User: What surface of the target does this nanobody cover? The target is a carrier domain-containing protein from Gammaproteobacteria.

Target sequence: MVNREIVMDYILSCLQDLVKNGVEIKPDSDLVNDLGLESIKVMDLLMMLEDRFDISIPINILLDVKTPAQLMETLLPWLENN

Starting nanobody: QVQLQESGGGLVQAGGSLRLSCAASGNTSGIRIMGWYRQAPGKEREFVAAIARSGRTKYADSVKGRFTISRDNAKNTVYLQMNSLKPEDTAVYYCASDNTGYWGQGTQVTVSS

Computed backbone of the complex, before any changes:
């Protein structure tokens, strides 16, 4: 069973690899405006999540996702069927 | 520093195919993902496709089933096979990677009806 803490911890861990050193990463940080992620790095994040949790994430699910917390909440229903 | 060079664009009739290439050079060992974006005149640059080092791919909905991205890790080159081309695919196509501060110069794809 995948829980919220496991998902959030992994998202934040992935962001440590993608975000410039010295930038604080919080669950409510804006991925683009606060963390400076370009579109290609957001796609990298999605693919890391797909690999970690063995799922396929449609790009359109992310239209309203701006923060790590929103990403986690959007993904949880997809993960609960494992 | 990584440099990206796009090639393979051109003029093609609707229903045709093209294969784009993007070669990465320089310090390429840190590249995790490469991909393609496109920009039509008067429009914002939009995502087309990406491929991770693991081989996992993602596609924009507008190209899924028609375009295929692939990677030759030995050459640090990604390819975009574009089939069943439509006039709305007309754009400058840009290669991107997670390890560059630049987009490439782009390669023009023009699809005539």
């Amino acid at each position: 069973m995948v829980n919220r803490e496991i998902v959030m911890d992994y998202i934040l861990s992935c962001l440590q690899d993608l975000v410039k050193n010295g930038v604080e990463i919080k669950p409510d940080s804006d991925l683009v405006n606060d963390l400076g992620l370009e579109s290609i790095k957001v796609m990298d994040l999605l693919m890391m999540l797909e690999d970690r949790f063995d799922i396929s994430i449609p790009i359109n699910i992310l239209l309203d996702v701006k923060t790590p917390a929103q990403l986690m909440e959007t993904l949880l229903p997809w993960l609960e069927n494992n | 520093q990584v440099q990206l060079q796009e090639s393979g664009g051109g003029l093609v009739q609707a229903g045709g195919s093209l294969r784009l290439s993007c070669a990465a050079s320089g310090n390429t060992s840190g590249i995790r993902i490469m991909g393609w974006y496109r920009q039509a005149p008067g429009k914002e640059r939009e995502f087309v496709a990406a491929i991770a080092r693991s081989g996992r791919t993602k596609y924009a909905d507008s190209v899924k089933g028609r375009f295929t991205i692939s990677r030759d890790n030995a050459k640090n080159t990604v390819y975009l096979q574009m089939n069943s081309l439509k006039p709305e695919d007309t754009a400058v196509y840009y290669c991107a990677s997670d390890n560059t501060g630049y987009w490439g110069q782009g390669t023009q794809v023009t699809v005539s009806s």

Model: It covers a helical face and the adjoining loop, where the target's hydrophobic I40, M43, L46, M47 and I59 lie beside acidic D44, E50 and D51. Numbering runs sequentially along each chain, not by an antibody scheme. All structures and outcomes here are computed, and none is measured.

User: Is the nanobody predicted to bind better with T57H in CDR2 and S97Q in CDR3?

Model: No, worse. The binder's T57 only grazes target M47, and its S97 grazes target I40. The variant has no reliable pose, and such faint contacts do not explain the loss. The starting design remains the incumbent, the best so far.

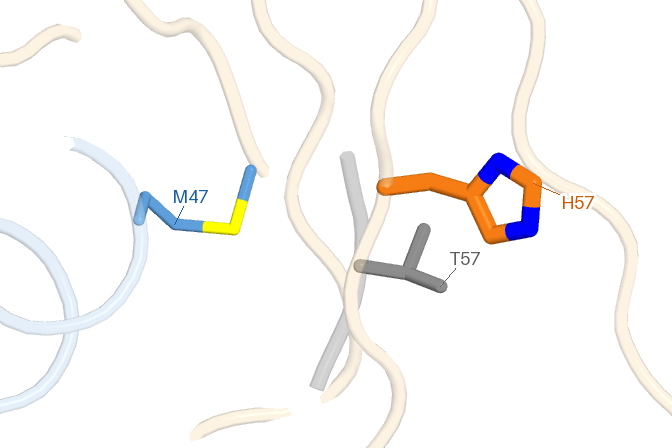
T57H near target M47, with the old side chain gray, the new one orange and target residues blue. Only one of the repeated predictions is pictured each time, with dashes for its possible hydrogen bonds; the text goes by what most predictions agree on, which may be fewer bonds.

User: How does a variant with R56S and K58F, both in CDR2, compare with the incumbent?

Model: Its predicted affinity falls far short. The binder's R56 forms salt bridges with target E50 and D51. Its K58 pairs with E50, lies against target L46, M47 and I59, and hydrogen-bonds to the target's I57 backbone. No dependable pose remains, plausibly because both positive charges leave an acidic patch.

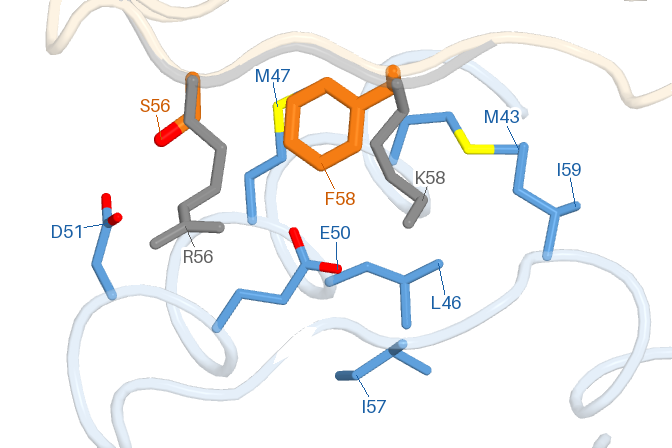
R56S and K58F overlaid on the earlier pose, near target M47, E50, D51 and I57.

User: Does A52F in CDR2 leave the predicted affinity intact?

Model: No, it drops sharply. The binder's A52 rests on target M47, and with phenylalanine the nanobody cannot be placed confidently. The ring may be too bulky for this particular arrangement of the interface.

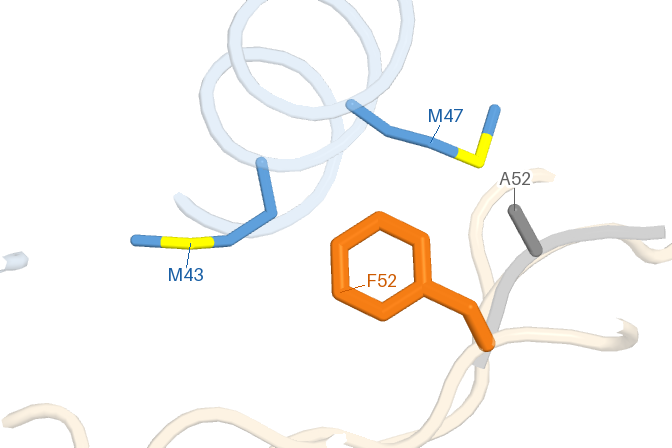
A52F beside target M43 and M47.

User: Is binding expected to improve with R56F alone?

Model: No, it is predicted to be far worse, with no trustworthy pose. Phenylalanine could in principle cover target M47 as arginine does, but it cannot pair with target E50 and D51. That suggests the charge matters.

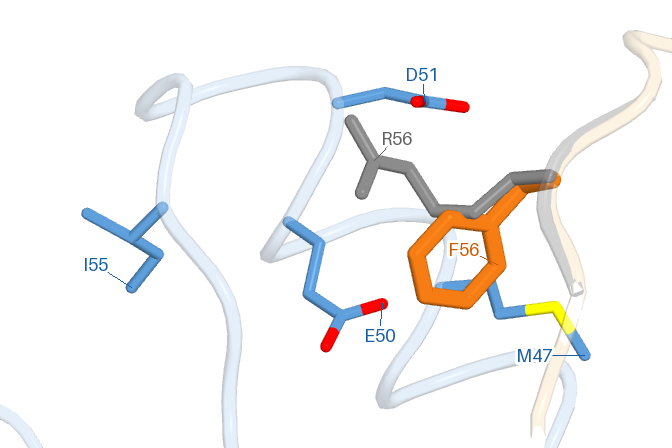
R56F overlaid on the earlier pose, near target M47, E50 and D51.

User: Where does the K58I and S97M variant stand against the incumbent?

Model: Far below it in predicted affinity, and its placement is uncertain. Isoleucine is hydrophobic like lysine's stem, but lacks the amine that reaches target E50 and the I57 backbone. That is a likely cost, though S97M may contribute.

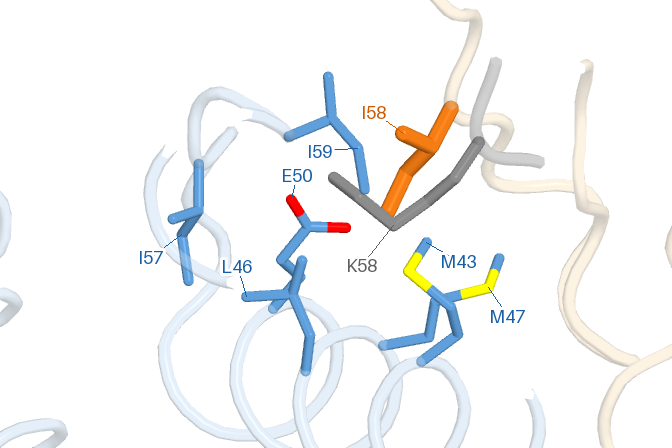
K58I among target L46, M47, E50, I57 and I59.

User: Does the predicted affinity survive K58R together with D98I in CDR3?

Model: No, it falls steeply. Arginine keeps the positive charge, and isoleucine removes a binder acid that sits close to target D44. Both look reasonable chemically, yet no reliable pose emerges to show what goes amiss.

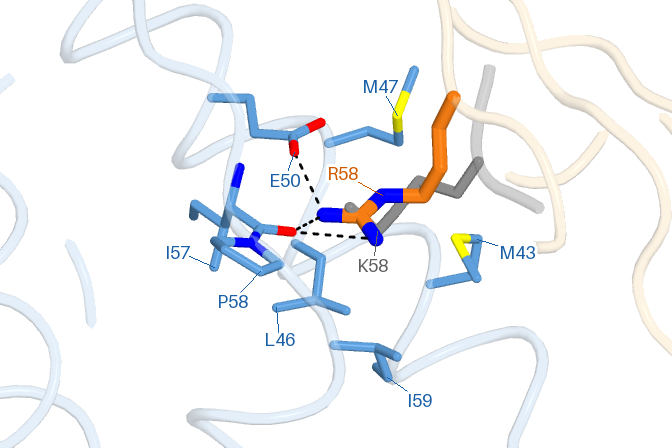
K58R near target M47, E50, I57 and I59.

User: Does I33H in CDR1 give better predicted binding?

Model: No, far worse. The binder's I33 nestles among target I40, M43, D44 and M47, and the variant has no settled pose. A flat, polar ring probably suits this mostly greasy spot poorly.

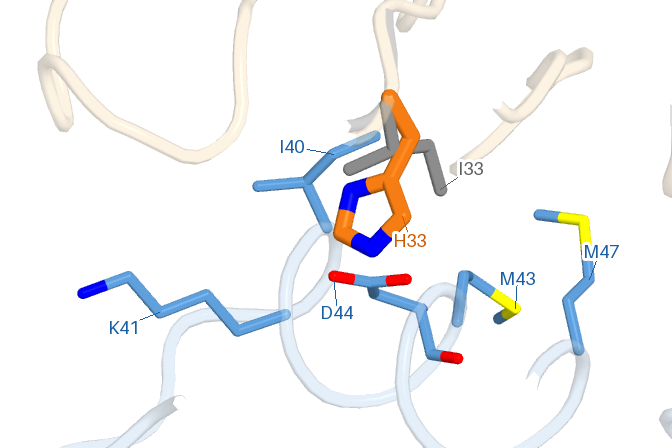
I33H overlaid on the earlier pose, near target I40, M43, D44 and M47.

User: How does I33V compare with the incumbent?

Model: It matches it closely in predicted affinity. Valine, one carbon shorter, keeps target I40, D44 and M47 but loses M43, a contact that seems dispensable. With no clear gain, the incumbent keeps isoleucine.

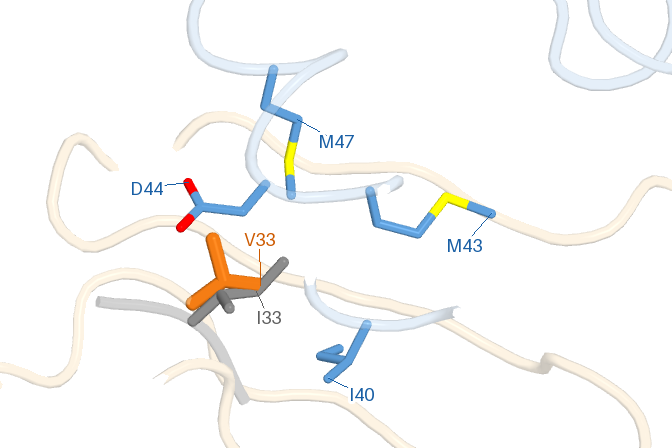
I33V against target I40, M43, D44 and M47.

User: Is predicted affinity preserved with S54E in CDR2 and S97P?

Model: No, it drops a long way, and the pose is unresolved. The binder's S54 hydrogen-bonds to target D51, so glutamate would put one acid beside another. Proline could also distort the base of CDR3, and the two effects cannot be separated.

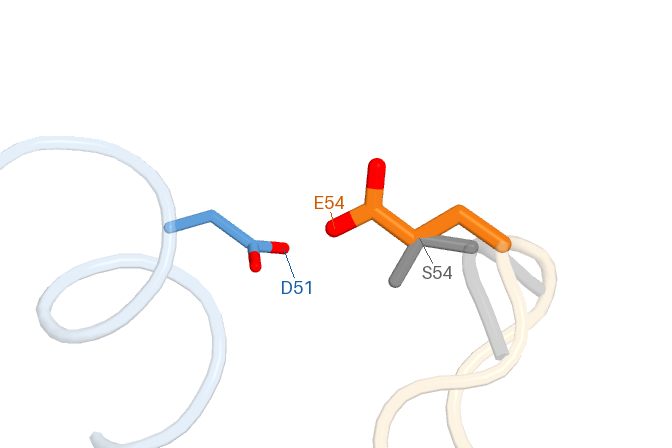
S54E overlaid on the earlier pose, beside target D51.

User: Is K58R by itself predicted to bind better?

Model: No, worse, again without a convincing pose. Charge alone is evidently not enough. Lysine's slim tip may meet target E50 and the I57 backbone in a way that arginine's broader group cannot.

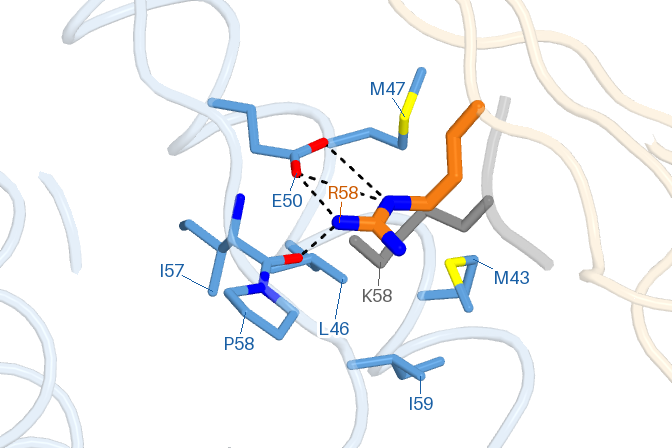
K58R alone, near target L46, M47, E50, I57 and I59.

User: How does the variant with S54H and R56Y measure up?

Model: Its predicted affinity is far below the incumbent's, with no firm placement. Both rings can donate hydrogen bonds, but neither offers arginine's dependable positive charge to target E50 and D51. The serine's bond to D51 is also at risk.

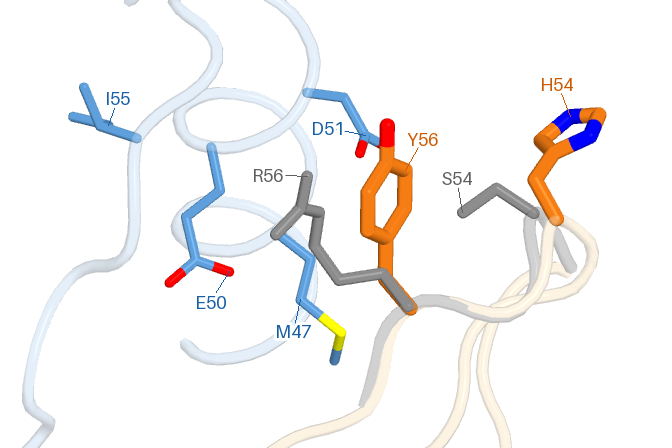
S54H and R56Y overlaid on the earlier pose, near target M47, E50 and D51.

User: Does N99P in CDR3 leave the predicted affinity intact?

Model: It actually increases, and this variant becomes the incumbent. The asparagine has no lasting target contact, and proline only brushes target K41. The gains lie elsewhere: binder R32 settles against target D44, binder D98 against target I40, and binder R56 hydrogen-bonds to the target's E50 backbone. Proline may stiffen CDR3 in a useful shape.

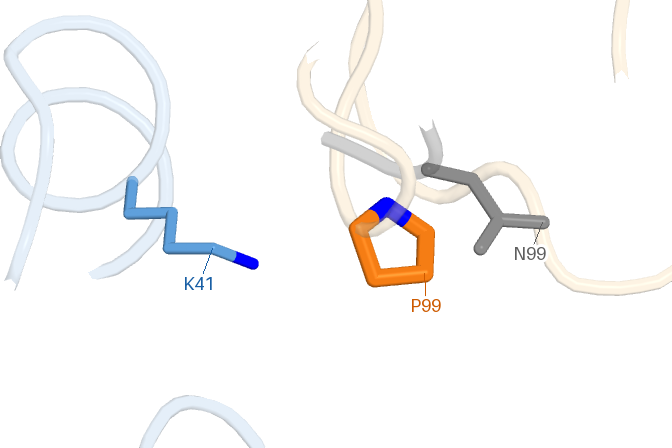
N99P near target K41.

User: On that background, is binding predicted to improve with A52F and D98I?

Model: Yes, it is better, and both replacements are carried forward. The pose shifts. Where alanine touches only target M47, F52 spreads over M47, E50 and D51. I98 gives up aspartate's salt bridge with target K41 and its contact with I40, but escapes the like charge of target D44 and lies against D44 and M47.

The binder's R32 switches its salt bridge from target D44 to D51, its framework F47 gains target M47, and its I33 leaves target M43. A52F alone does badly in the starting design, so the ring probably depends on the altered CDR3 and shifted pose. Neither replacement can take sole credit.

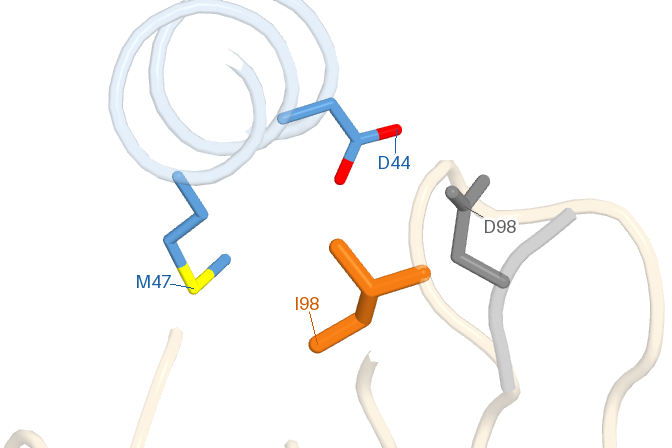
D98I near target D44 and M47, with the old binder laid onto the new pose.

User: How does K58Y compare with this incumbent?

Model: It falls far short in predicted affinity, with no credible pose. Even after the shift, the binder's K58 pairs with target E50, bonds to the I57 backbone and touches M47 and I59. A bulky, neutral tyrosine apparently cannot do all that.

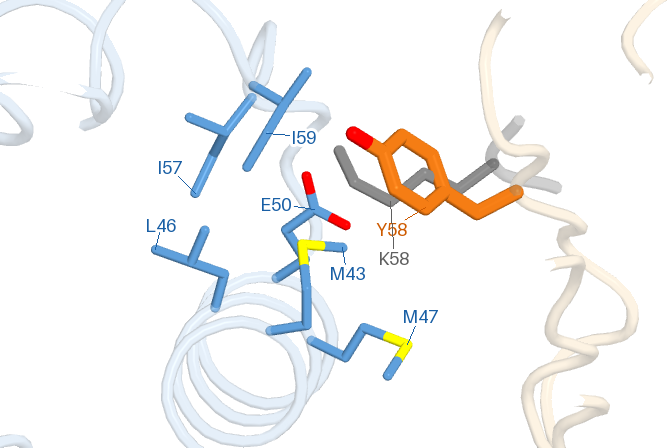
K58Y among target M47, E50, I57 and I59.

User: Does predicted affinity hold with Y59F in CDR2 and G101R in CDR3?

Model: It rises, making this the new incumbent. Either ring at binder position 59 just skims the target's I59, and neither glycine nor arginine at 101 makes a steady contact. The binder's T100 gains a backbone hydrogen bond to target K41, while its R56 loses the bond to the target's E50 backbone and its I98 leaves target D44. These contacts do not clearly explain the gain or say which replacement supplies it.

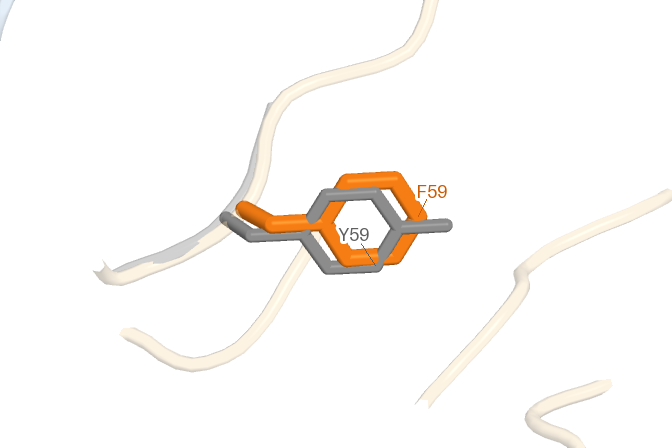
Y59F, with no target residue close enough to be drawn.

User: Do F52Y and P99D give better predicted binding?

Model: No, worse. Y52 keeps the ring's contacts and adds a hydrogen bond to target E50. The binder's P99, by now resting on target D44 and M48, becomes an aspartate that hardly reaches M48. Its neighbour T100 loses target I40 and its backbone bonds to K41 and D44, despite new contacts elsewhere, including a bond from binder Y37 to D44. A more flexible, acidic CDR3 beside D44 is a plausible cause, though F52Y is not tested alone.

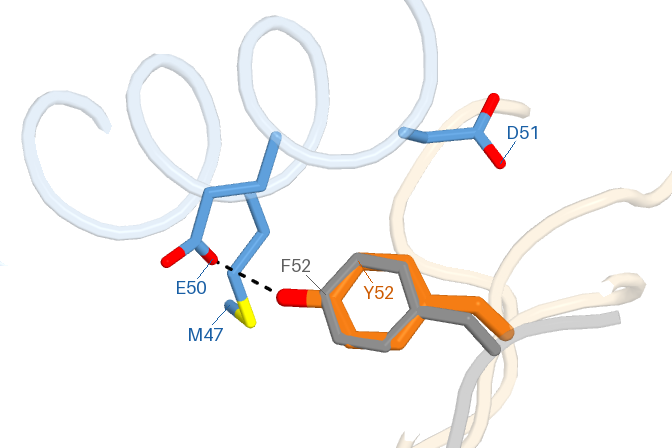
F52Y against target M47, E50 and D51.

User: How does the I33K and R101K variant compare with the incumbent?

Model: Its predicted affinity is far lower. K33 keeps isoleucine's contacts with target M47 and D51 and adds a salt bridge to D51, while the binder's R32 stops nestling against that residue. Position 101 stays out of steady contact. Lysine may compete with R32 or be costly to bury, but the contacts hardly account for so large a loss.

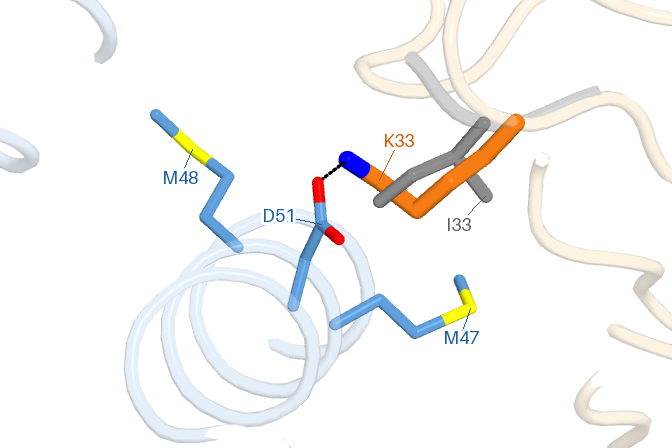
I33K near target M47, M48 and D51.

User: Do I33V and F52M leave the predicted affinity intact?

Model: No, it drops heavily. V33 keeps target D51 but loses M47, while M52 touches the same target residues as phenylalanine. New contacts from binder I98 to target D44 and binder R101 to target D17 do not compensate. Valine is tolerated in the starting pose, so either the shifted pose needs isoleucine's reach, flexible methionine is a poor substitute for the ring, or both.

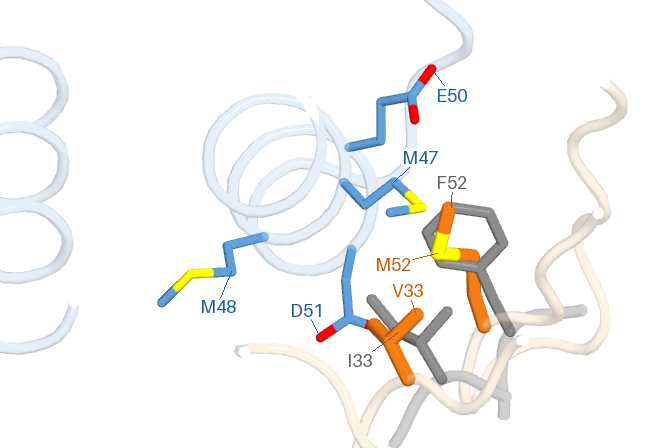
I33V and F52M near target M47, M48, E50 and D51.

User: Which design comes out best overall?

Model: The one carrying A52F, Y59F, D98I, N99P and G101R. It is predicted to bind far better than the starting design, and its modelled interface is confident.

Final sequence: QVQLQESGGGLVQAGGSLRLSCAASGNTSGIRIMGWYRQAPGKEREFVAAIFRSGRTKFADSVKGRFTISRDNAKNTVYLQMNSLKPEDTAVYYCASIPTRYWGQGTQVTVSS

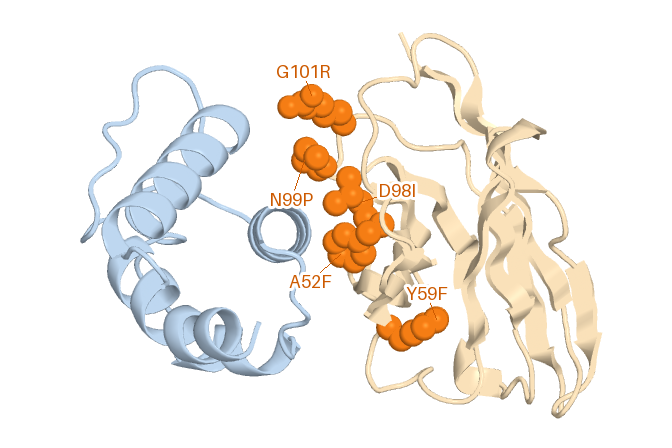
The final complex, with the target pale blue, the binder pale orange and side chains that differ from the start as orange spheres.

User: What does this target want from a binder?

Model: The predictions favor a hydrophobic centre with well-placed positive charges around it. Target M47 is that centre, covered by the binder's I33, F47, F52, I98 and the stem of K58. Binder position 33 suits a branched aliphatic side chain, while phenylalanine at 52 is favored only alongside the changed CDR3. The binder's framework Y37, R45 and W103 cover target I40.

At the rim, lysine at binder position 58 serves target E50 and the I57 backbone, and R32 pairs with target D51. Arginine is favored at binder position 56, where it ends up pairing with target D54 and contacting target I55 and S56. In CDR3, the predictions favor proline at 99, which positions itself on target D44 and M48 while binder T100 hydrogen-bonds to target K41 and D44. F59 and R101 help as a pair, for unclear reasons.

The things to avoid are replacing the binder's K58, even with arginine, removing the charge at its R56, and probably putting polar side chains at 33 or acids close to target D44 and D51. An added salt bridge or hydrogen bond does not by itself mean better predicted binding.